A minibinder for an Entamoeba TLDc domain-containing protein

Our target was a TLDc domain-containing protein from Entamoeba.

Target sequence: MGKVHSFPLRKDPFSQLLQWSELTTSQLVFDSDTDGEDQDRFLQCILKKENLYVIVIDEFDTIFGIYLHYPLMSPFKYPRDPQHFIFSMKKKNKQEFIRFLPKQTSLNKSLKGVNNNKNCLFICGDDSVCIWNSRYKKSYIWEPMRVYEMKENKEINGTEYPNLHNLFSIQRIIVIQMK

Starting binder sequence: MRRYSEETKNRLNIVIYAASLADMSLEEAEELYEYVAEKYGGSKAPLVREAYRRFQRRFAENFPEAEEFLRRYR

The two are predicted to dock like this:
Amino acid sequence: MGKVHSFPLRKDPFSQLLQWSELTTSQLVFDSDTDGEDQDRFLQCILKKENLYVIVIDEFDTIFGIYLHYPLMSPFKYPRDPQHFIFSMKKKNKQEFIRFLPKQTSLNKSLKGVNNNKNCLFICGDDSVCIWNSRYKKSYIWEPMRVYEMKENKEINGTEYPNLHNLFSIQRIIVIQMK
Amino acid sequence: MRRYSEETKNRLNIVIYAASLADMSLEEAEELYEYVAEKYGGSKAPLVREAYRRFQRRFAENFPEAEEFLRRYR
């Protein structure tokens, strides 16, 4: 009888991204560790590219993000994206792979930059997710069920009620393009 | 192109493993460390090497009591 392998994660995390997008290869598009946290650079890297995973790691080691099927054609206007979704890969105390599809009324609320404040890298879901340059301000996730189908009152990053727990600094942002 | 896909995949897996260390017992974390070191410790890909170094730092941060274990991987 063979020994059961007991990795704590249970499965290849990258394979979940393949399954959700139904695409097989990937290419690095942006990494805040080398590209910085400026809105202009972030938007320059992602504009006009389809099939992007925007992955956020926060100071508490939570991992979440947004999948964009259609490209962002204008930096400050939401594209209509019926196939976008927000997702979690790791909450504060629990690895969990779950995605949340947009409500039918929110297909045009995926991701955009913020014209009047270059220190905010982007917002998702009608500002239910706001990601700020970590040198300037805390980011937040607030009431994403306004925009996304949430089967239960599950949190994207394990933060409970709207309070100080919803505030976090980003540790790293990684964007990959699937093909 | 294939190089980027494999490097990107390996890097993301290591990043996620590093974030998971905070939720593990020492025994579980040592098993994960050995797996990560065996699979990725010899990689010459820059993004994978960076992720591996960060994984090592996060392990040391979460498990300061494991200093002797870590000496095997210096």

Every structure and outcome you will meet here was computed, with no experiment to confirm it.

The first candidate swapped the binder's leucine 12 to arginine and aspartate 23 to serine. Its predicted binding fell far short of the baseline, our starting design. In the binder's first helix, Leu12 had rested against the target's Phe14 and Ile55, while Asp23 formed a salt bridge with the target's Lys90. The candidate could not be placed reliably, but putting charge into a greasy patch and giving up an ion pair were both plausible costs.

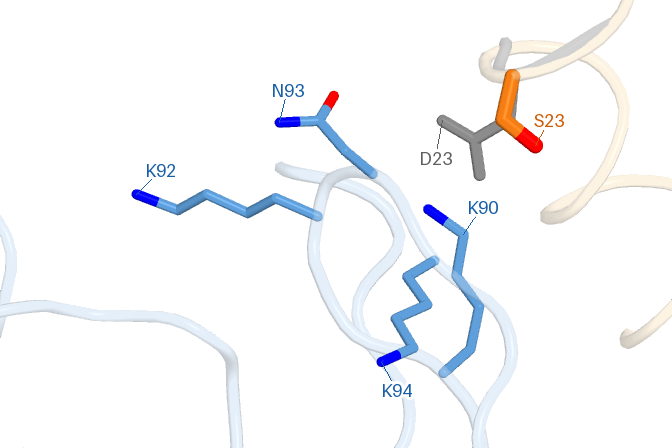
Aspartate 23 to serine, overlaid on the baseline pose near the target's Lys90 and Asn93, with the old side chain gray, the new one orange and target residues blue. In every panel, a dashed line is a polar contact in that particular model; some don't hold up in repeat predictions, and the text doesn't count them.

Next came leucine 12 to arginine with glutamate 31 to arginine, flagged as probably much looser than the baseline. Again the pose was uncertain. Glu31, in the binder's second helix, had only grazed the target's Ser6. Suspicion therefore fell on the recurring Arg12, a poor match for hydrophobic neighbors, although it was never tested alone.

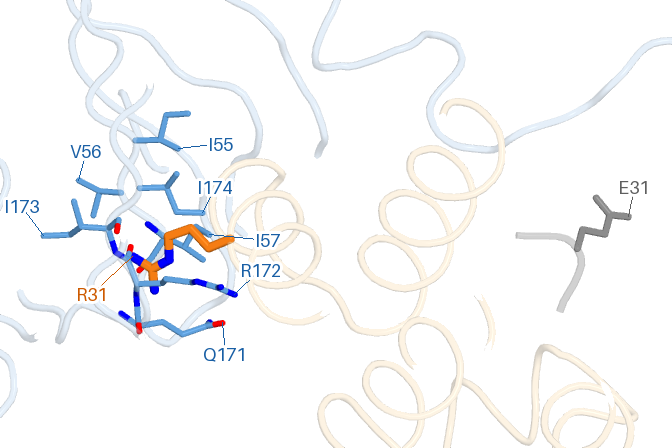
Glutamate 31 to arginine, overlaid on the baseline pose, with the target's Ile55, Ile57, Arg172 and Ile174 drawn.

Then we had leucine 32 to tyrosine and tyrosine 35 to asparagine: predicted binding deteriorated. On the second helix, Leu32 had lacked a steady partner, whereas Tyr35 leaned on the target's Phe7. No dependable pose emerged, but a short, polar asparagine would presumably struggle to replace that ring-to-ring packing.

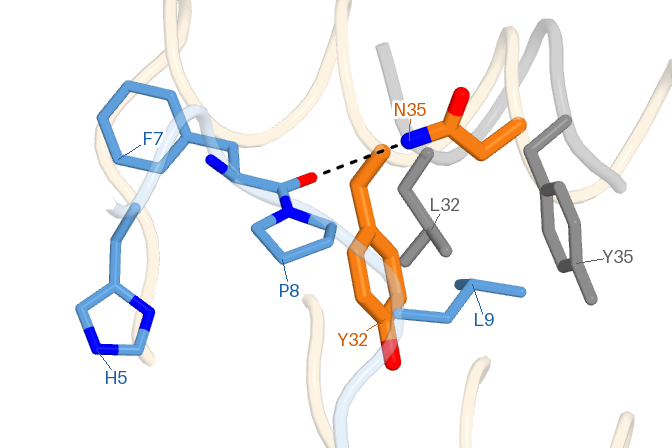
Leucine 32 to tyrosine and tyrosine 35 to asparagine, with the target's His5, Phe7, Pro8 and Leu9.

With asparagine 13 to leucine and isoleucine 16 to tyrosine, the binder likely ranked far below the baseline. Its Asn13 had hydrogen-bonded to the target's Asp12 and the backbone of Phe14, and its Ile16 had nestled among the target's Pro13, Ile63 and Met89. Leucine's side chain cannot make those bonds, and tyrosine may have been too bulky. Without a trustworthy pose, both explanations remained guesses.

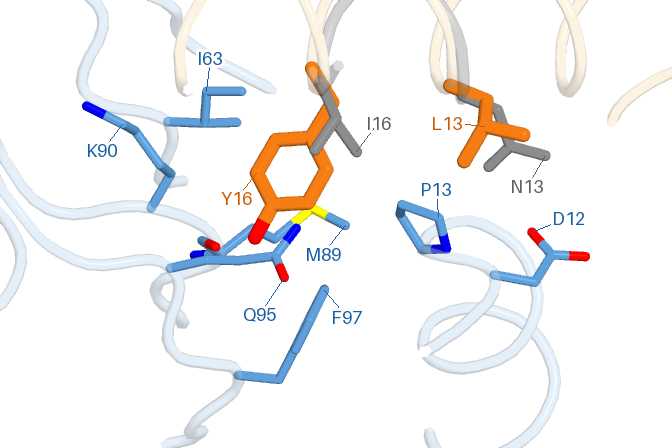
Asparagine 13 to leucine and isoleucine 16 to tyrosine, overlaid on the baseline pose near the target's Asp12, Pro13, Ile63 and Met89.

Swapping tyrosine 17 to proline and glutamate 50 to serine seemed to hurt predicted binding. The binder's Tyr17 had covered the target's Leu9 and Pro13. Its Glu50, on the third helix, had paired with the target's Arg172 while sitting near the like-charged Asp33. The new arrangement was unresolved, though proline would remove the ring and could also disrupt the first helix.

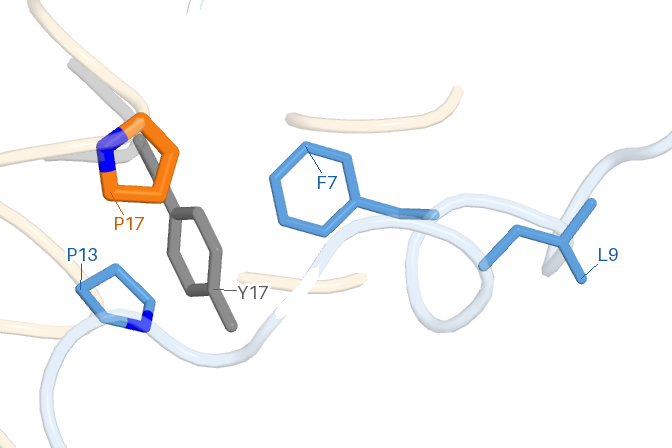
Tyrosine 17 to proline, with the target's Phe7, Leu9 and Pro13.

The next pair, arginine 11 to phenylalanine and lysine 44 to aspartate, improved predicted affinity and became the baseline. The binder's Arg11 had made a salt bridge with the target's Asp31, but close to the positive Arg172. Phe11 instead settled against the target's Leu28 and Ile174. The binder's Leu47 also reached that leucine, while Glu50 lost both its attraction and its repulsion. Loop position 44 had no lasting contact before or after, so I would infer that hydrophobic packing mattered most, though neither swap was isolated.

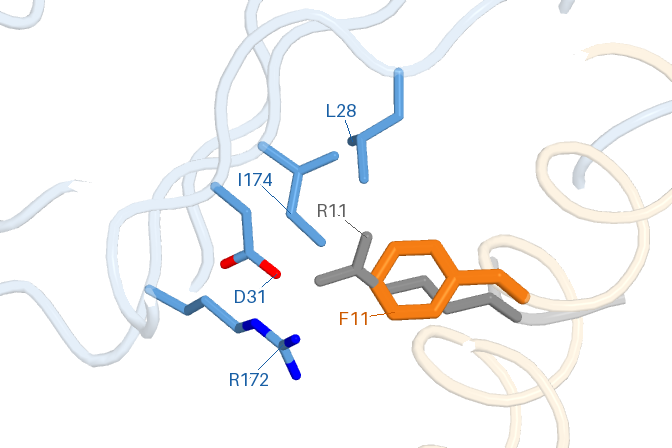
Arginine 11 to phenylalanine, with the target's Leu28, Asp31, Arg172 and Ile174.

A candidate with phenylalanine 11 to tyrosine and glutamate 31 to glutamine underperformed this new baseline in predicted binding. Tyr11 kept the target's Leu28 and hydrogen-bonded to its Asp31 and Arg172, but let go of Ile174. The binder's Gln31 picked up the target's His5, while its Tyr4 lost the target's Gln27. Hydrogen bonds must compete with water, and these may not have repaid the lost packing.

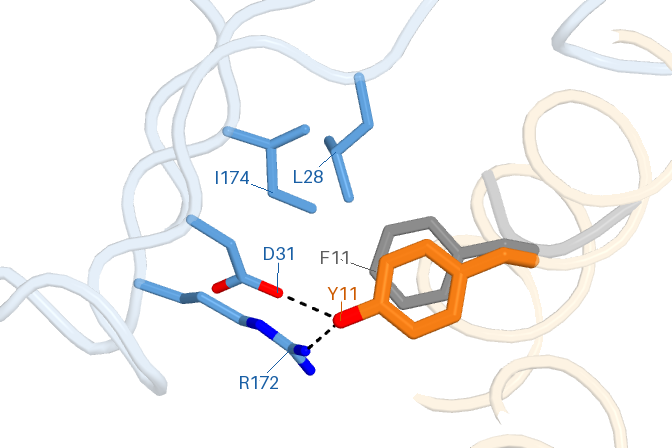
Phenylalanine 11 to tyrosine, with the target's Leu28, Asp31, Arg172 and Ile174.

Tyrosine 17 to tryptophan with methionine 24 to isoleucine came out as probably much looser than the baseline. Here the binder's Tyr17 had been resting on the target's Pro13, and Met24, in a loop, had no consistent partner. The candidate found no convincing placement. Perhaps the larger ring did not fit, or the branched isoleucine disturbed the loop.

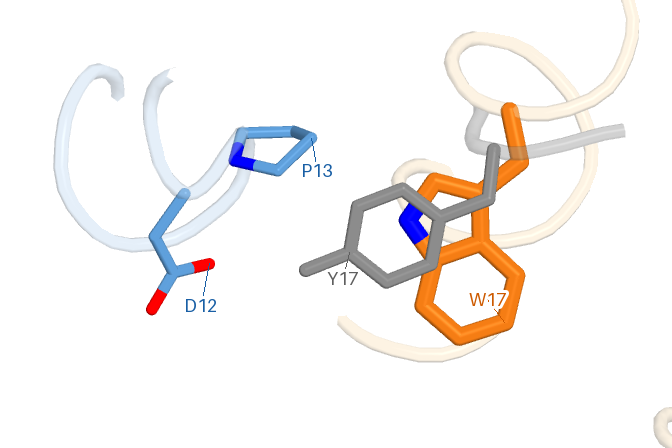
Tyrosine 17 to tryptophan, overlaid on the baseline pose beside the target's Asp12 and Pro13.

Now take serine 20 to asparagine and glutamate 31 to asparagine: predicted binding improved, and this became the baseline. The binder's Ser20 had scarcely reached the target's Lys90 and Gln95, whereas the longer Asn20 lay against Leu9 and Lys90. The binder's Asn31 turned a glancing contact into a hydrogen bond with the target's Ser6 backbone. Firmer contacts at these marginal positions apparently outweighed the binder's Tyr4 leaving the target's Gln27.

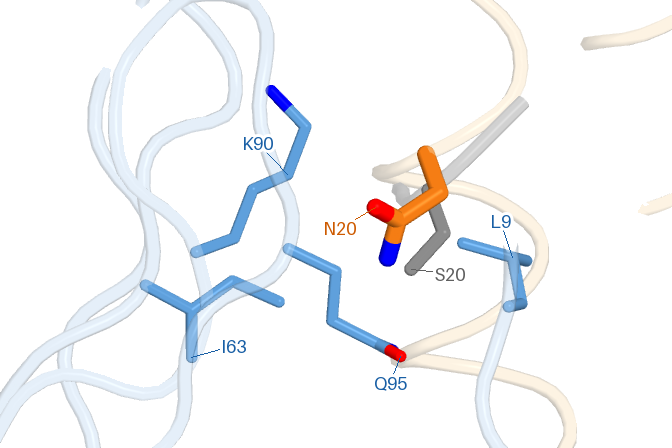
Serine 20 to asparagine, with the target's Leu9, Ile63, Lys90 and Gln95.

With aspartate 23 to asparagine and tyrosine 35 to alanine, the binder likely ranked far below the baseline. Its Asn23 kept a hydrogen bond to the target's Asn93 backbone but, being neutral, lost the salt bridge to Lys90. Its Ala35 touched the target's Leu9 instead of Phe7 and Lys11. Notice that aspartate and asparagine have almost the same shape, so the suspects were the missing charge and the missing ring.

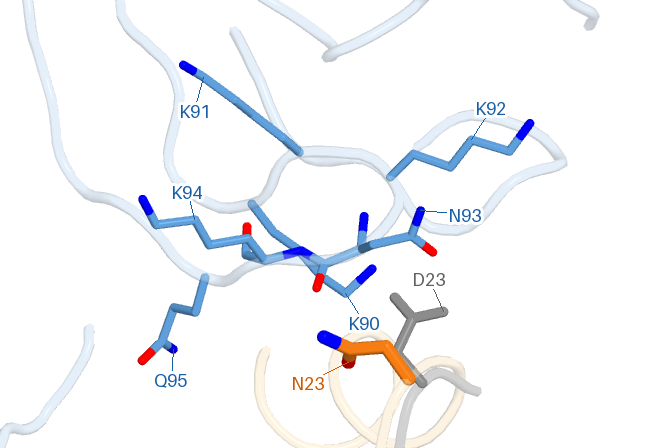
Aspartate 23 to asparagine, with the target's loop from Lys90 to Gln95.

Swapping alanine 19 to histidine and aspartate 23 to proline seemed to hurt predicted binding badly. The binder's little Ala19 had sat against the target's Ile63, where histidine might be crowded. Proline could not pair with the target's Lys90 and might have distorted the end of the helix. The pose was too uncertain to check either idea.

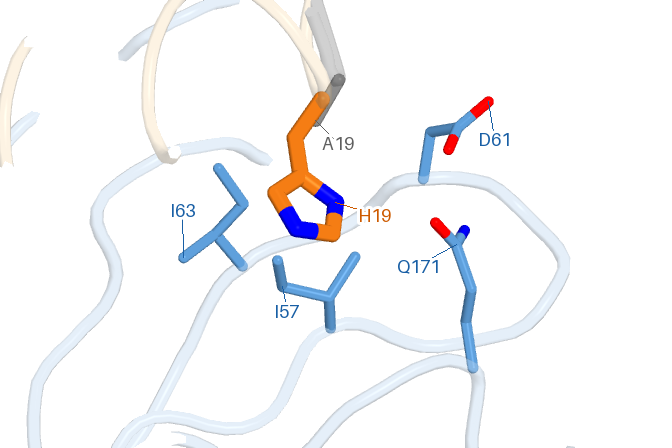
Alanine 19 to histidine, overlaid on the baseline pose near the target's Ile57, Asp61, Ile63 and Gln171.

Lysine 9 to arginine with aspartate 23 to valine greatly weakened predicted affinity. Like the lysine, the binder's Arg9 lay on the target's Phe14, and it added a salt bridge to Asp12 and a hydrogen bond to Ser15. Val23 still touched the target's Lys90 and Asn93 but lost the polar bonds to them. Packing also slipped at the binder's Leu12, Asn13 and Val15. Every replacement of Asp23 had accompanied a large drop, which pointed to its charge.

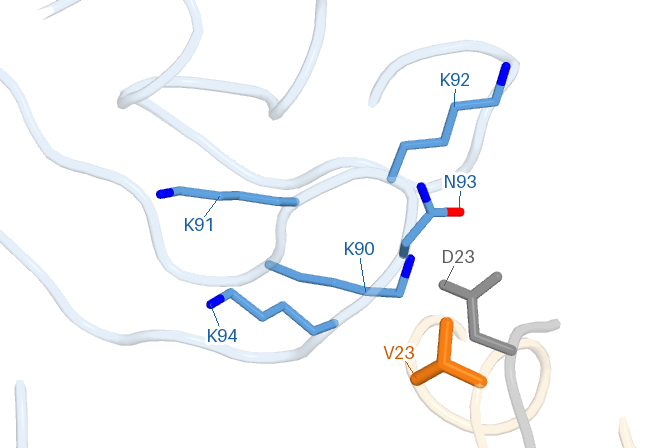
Aspartate 23 to valine, with the target's Lys90 through Lys94.

The candidate with asparagine 31 to glutamate and glutamate 50 to alanine underperformed the baseline in predicted binding. The binder's Glu31 traded the hydrogen bond to the target's Ser6 for a salt bridge to Arg10, and position 50 had no steady contact either way. Elsewhere, the binder's Leu12 left the target's Phe14, and its Tyr35 left the target's Lys11. Those losses may have mattered, but the swapped residues' own contacts did not explain the drop.

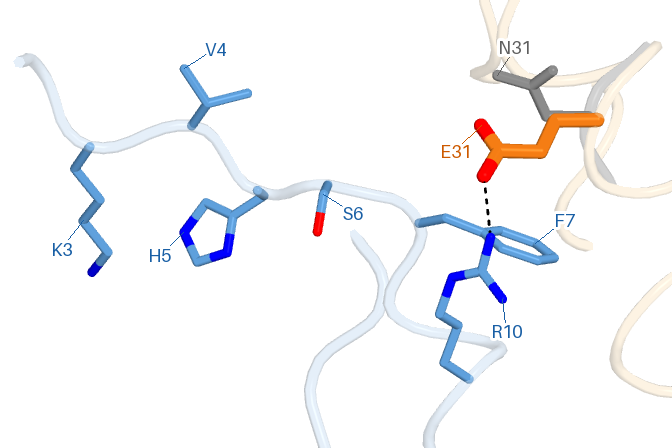
Asparagine 31 to glutamate, with the target's Lys3 through Phe7 and Arg10.

Glutamate 34 to arginine with tyrosine 35 to leucine was flagged as probably looser than the baseline. The binder's Glu34 had merely brushed the target's Lys3, but Tyr35 had packed against the target's Phe7 and Lys11. Neither replacement held a contact, and the binder's Leu12 again left the target's Phe14. I would infer that position 35 needed the reach and flat face of a ring, beyond simple greasiness.

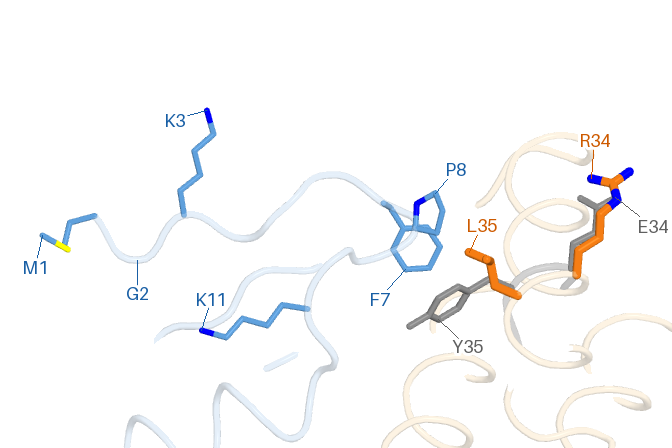
Glutamate 34 to arginine and tyrosine 35 to leucine, with the target's Lys3, Phe7, Pro8 and Lys11.

Then came serine 5 to threonine and lysine 9 to arginine: predicted binding improved, giving us a new baseline. Like the serine, the binder's Thr5 touched the target's Thr25 and hydrogen-bonded to the Ser26 backbone. Arg9 kept the target's Phe14 and added a salt bridge to Asp12, while the binder's Tyr4 took over from Thr8 against the target's Gln27. That bridge was a plausible contributor, and it strengthened the suspicion that Val23 had caused the earlier drop with Arg9.

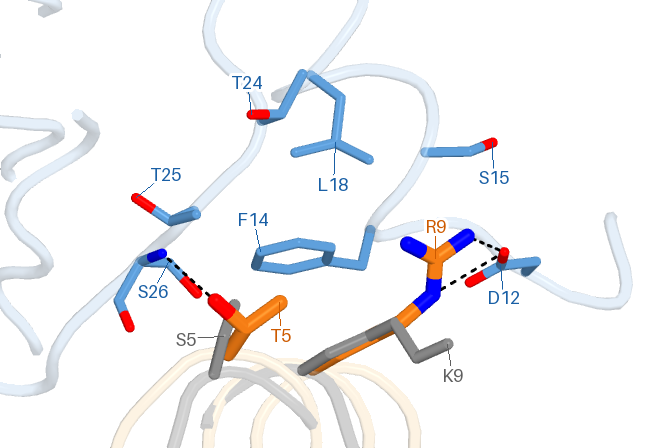
Serine 5 to threonine and lysine 9 to arginine, with the target's Asp12, Phe14, Ser15, Thr25 and Ser26.

With tyrosine 4 to alanine and asparagine 31 to glutamate, the binder likely ranked alongside the baseline, which we kept. Ala4, in the binder's opening loop, gave up the target's Gln27 and only skimmed Ser26. Glu31 still touched the target's Ser6, without the hydrogen bond. Apparently neither lost interaction carried much weight.

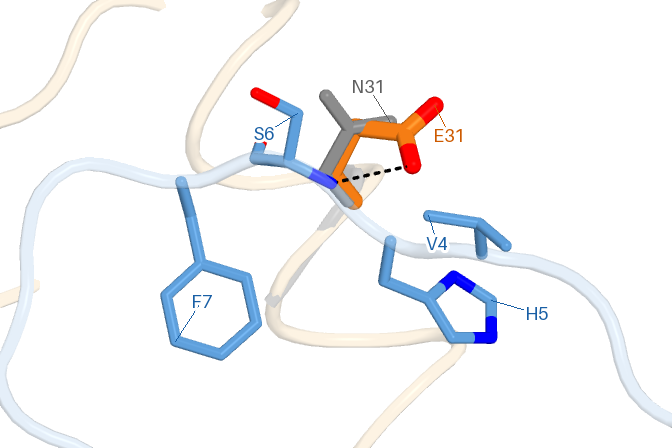
Asparagine 31 to glutamate, with the target's Val4, His5, Ser6 and Phe7.

Swapping asparagine 31 to glutamate and asparagine 62 to arginine seemed not to matter for predicted binding, so the baseline stayed. The binder's Glu31 only grazed the target's His5, Ser6 and Phe7, and position 62, on the third helix, stayed out of regular contact. Once more, the hydrogen bond from Asn31 looked dispensable, suggesting that Asn20 had contributed more when they arrived together.

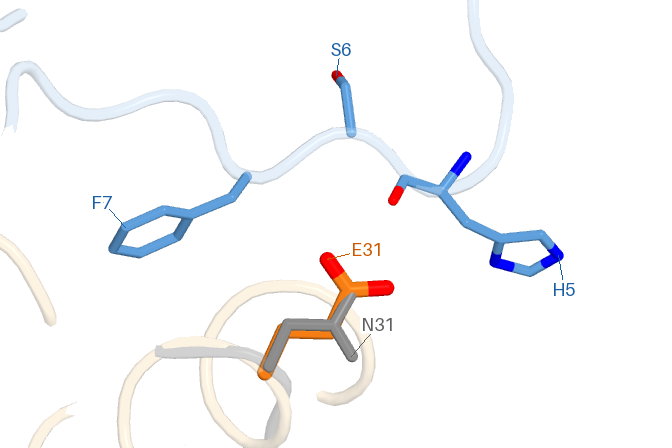
Asparagine 31 to glutamate, with the target's His5, Ser6 and Phe7.

The best design overall carried Thr5, Arg9, Phe11, Asn20, Asn31 and Asp44. It was predicted to bind far better than the start, with a confidently modelled interface.

Final binder sequence: MRRYTEETRNFLNIVIYAANLADMSLEEAENLYEYVAEKYGGSDAPLVREAYRRFQRRFAENFPEAEEFLRRYR

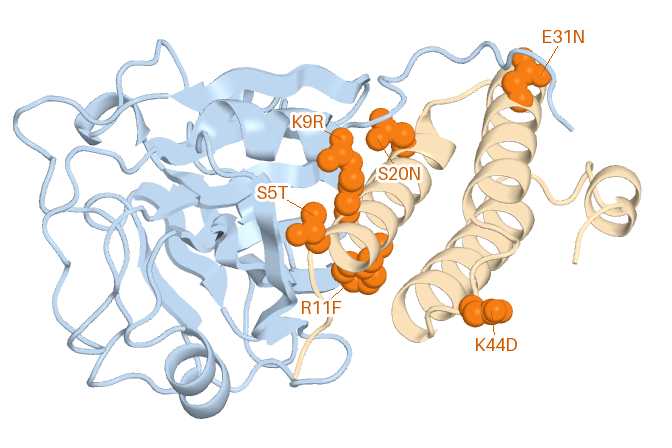
The final complex, with the target pale blue, the binder pale orange and side chains that differ from the start as orange spheres.

So what did this target want? Bearing in mind that swaps always came in pairs, the predictions favored a first helix with a hydrophobic center. That meant phenylalanine at binder position 11 against the target's Leu28 and Ile174, leucine at 12 against Phe14 and Ile55, and isoleucine at 16 against Pro13, Ile63 and Met89. They also favored tyrosine at 17 on the target's Pro13, a small residue at 19 beside Ile63, and, on the second helix, tyrosine at 35 against Phe7.

Around that center, they favored matched polar partners: the binder's Arg9 and Asn13 for the target's Asp12, a hydroxyl at 5 near the target's Ser26 backbone, and Asn20 and especially the negative Asp23 for the target's Lys90. Binder positions 4, 31 and 62 looked more forgiving. The predictions disfavored charge at 12, a tyrosine hydroxyl at 11, a greasy side chain at 13, extra bulk at 16, 17 or 19, proline in the first helix, and losing either the charge at 23 or the ring at 35.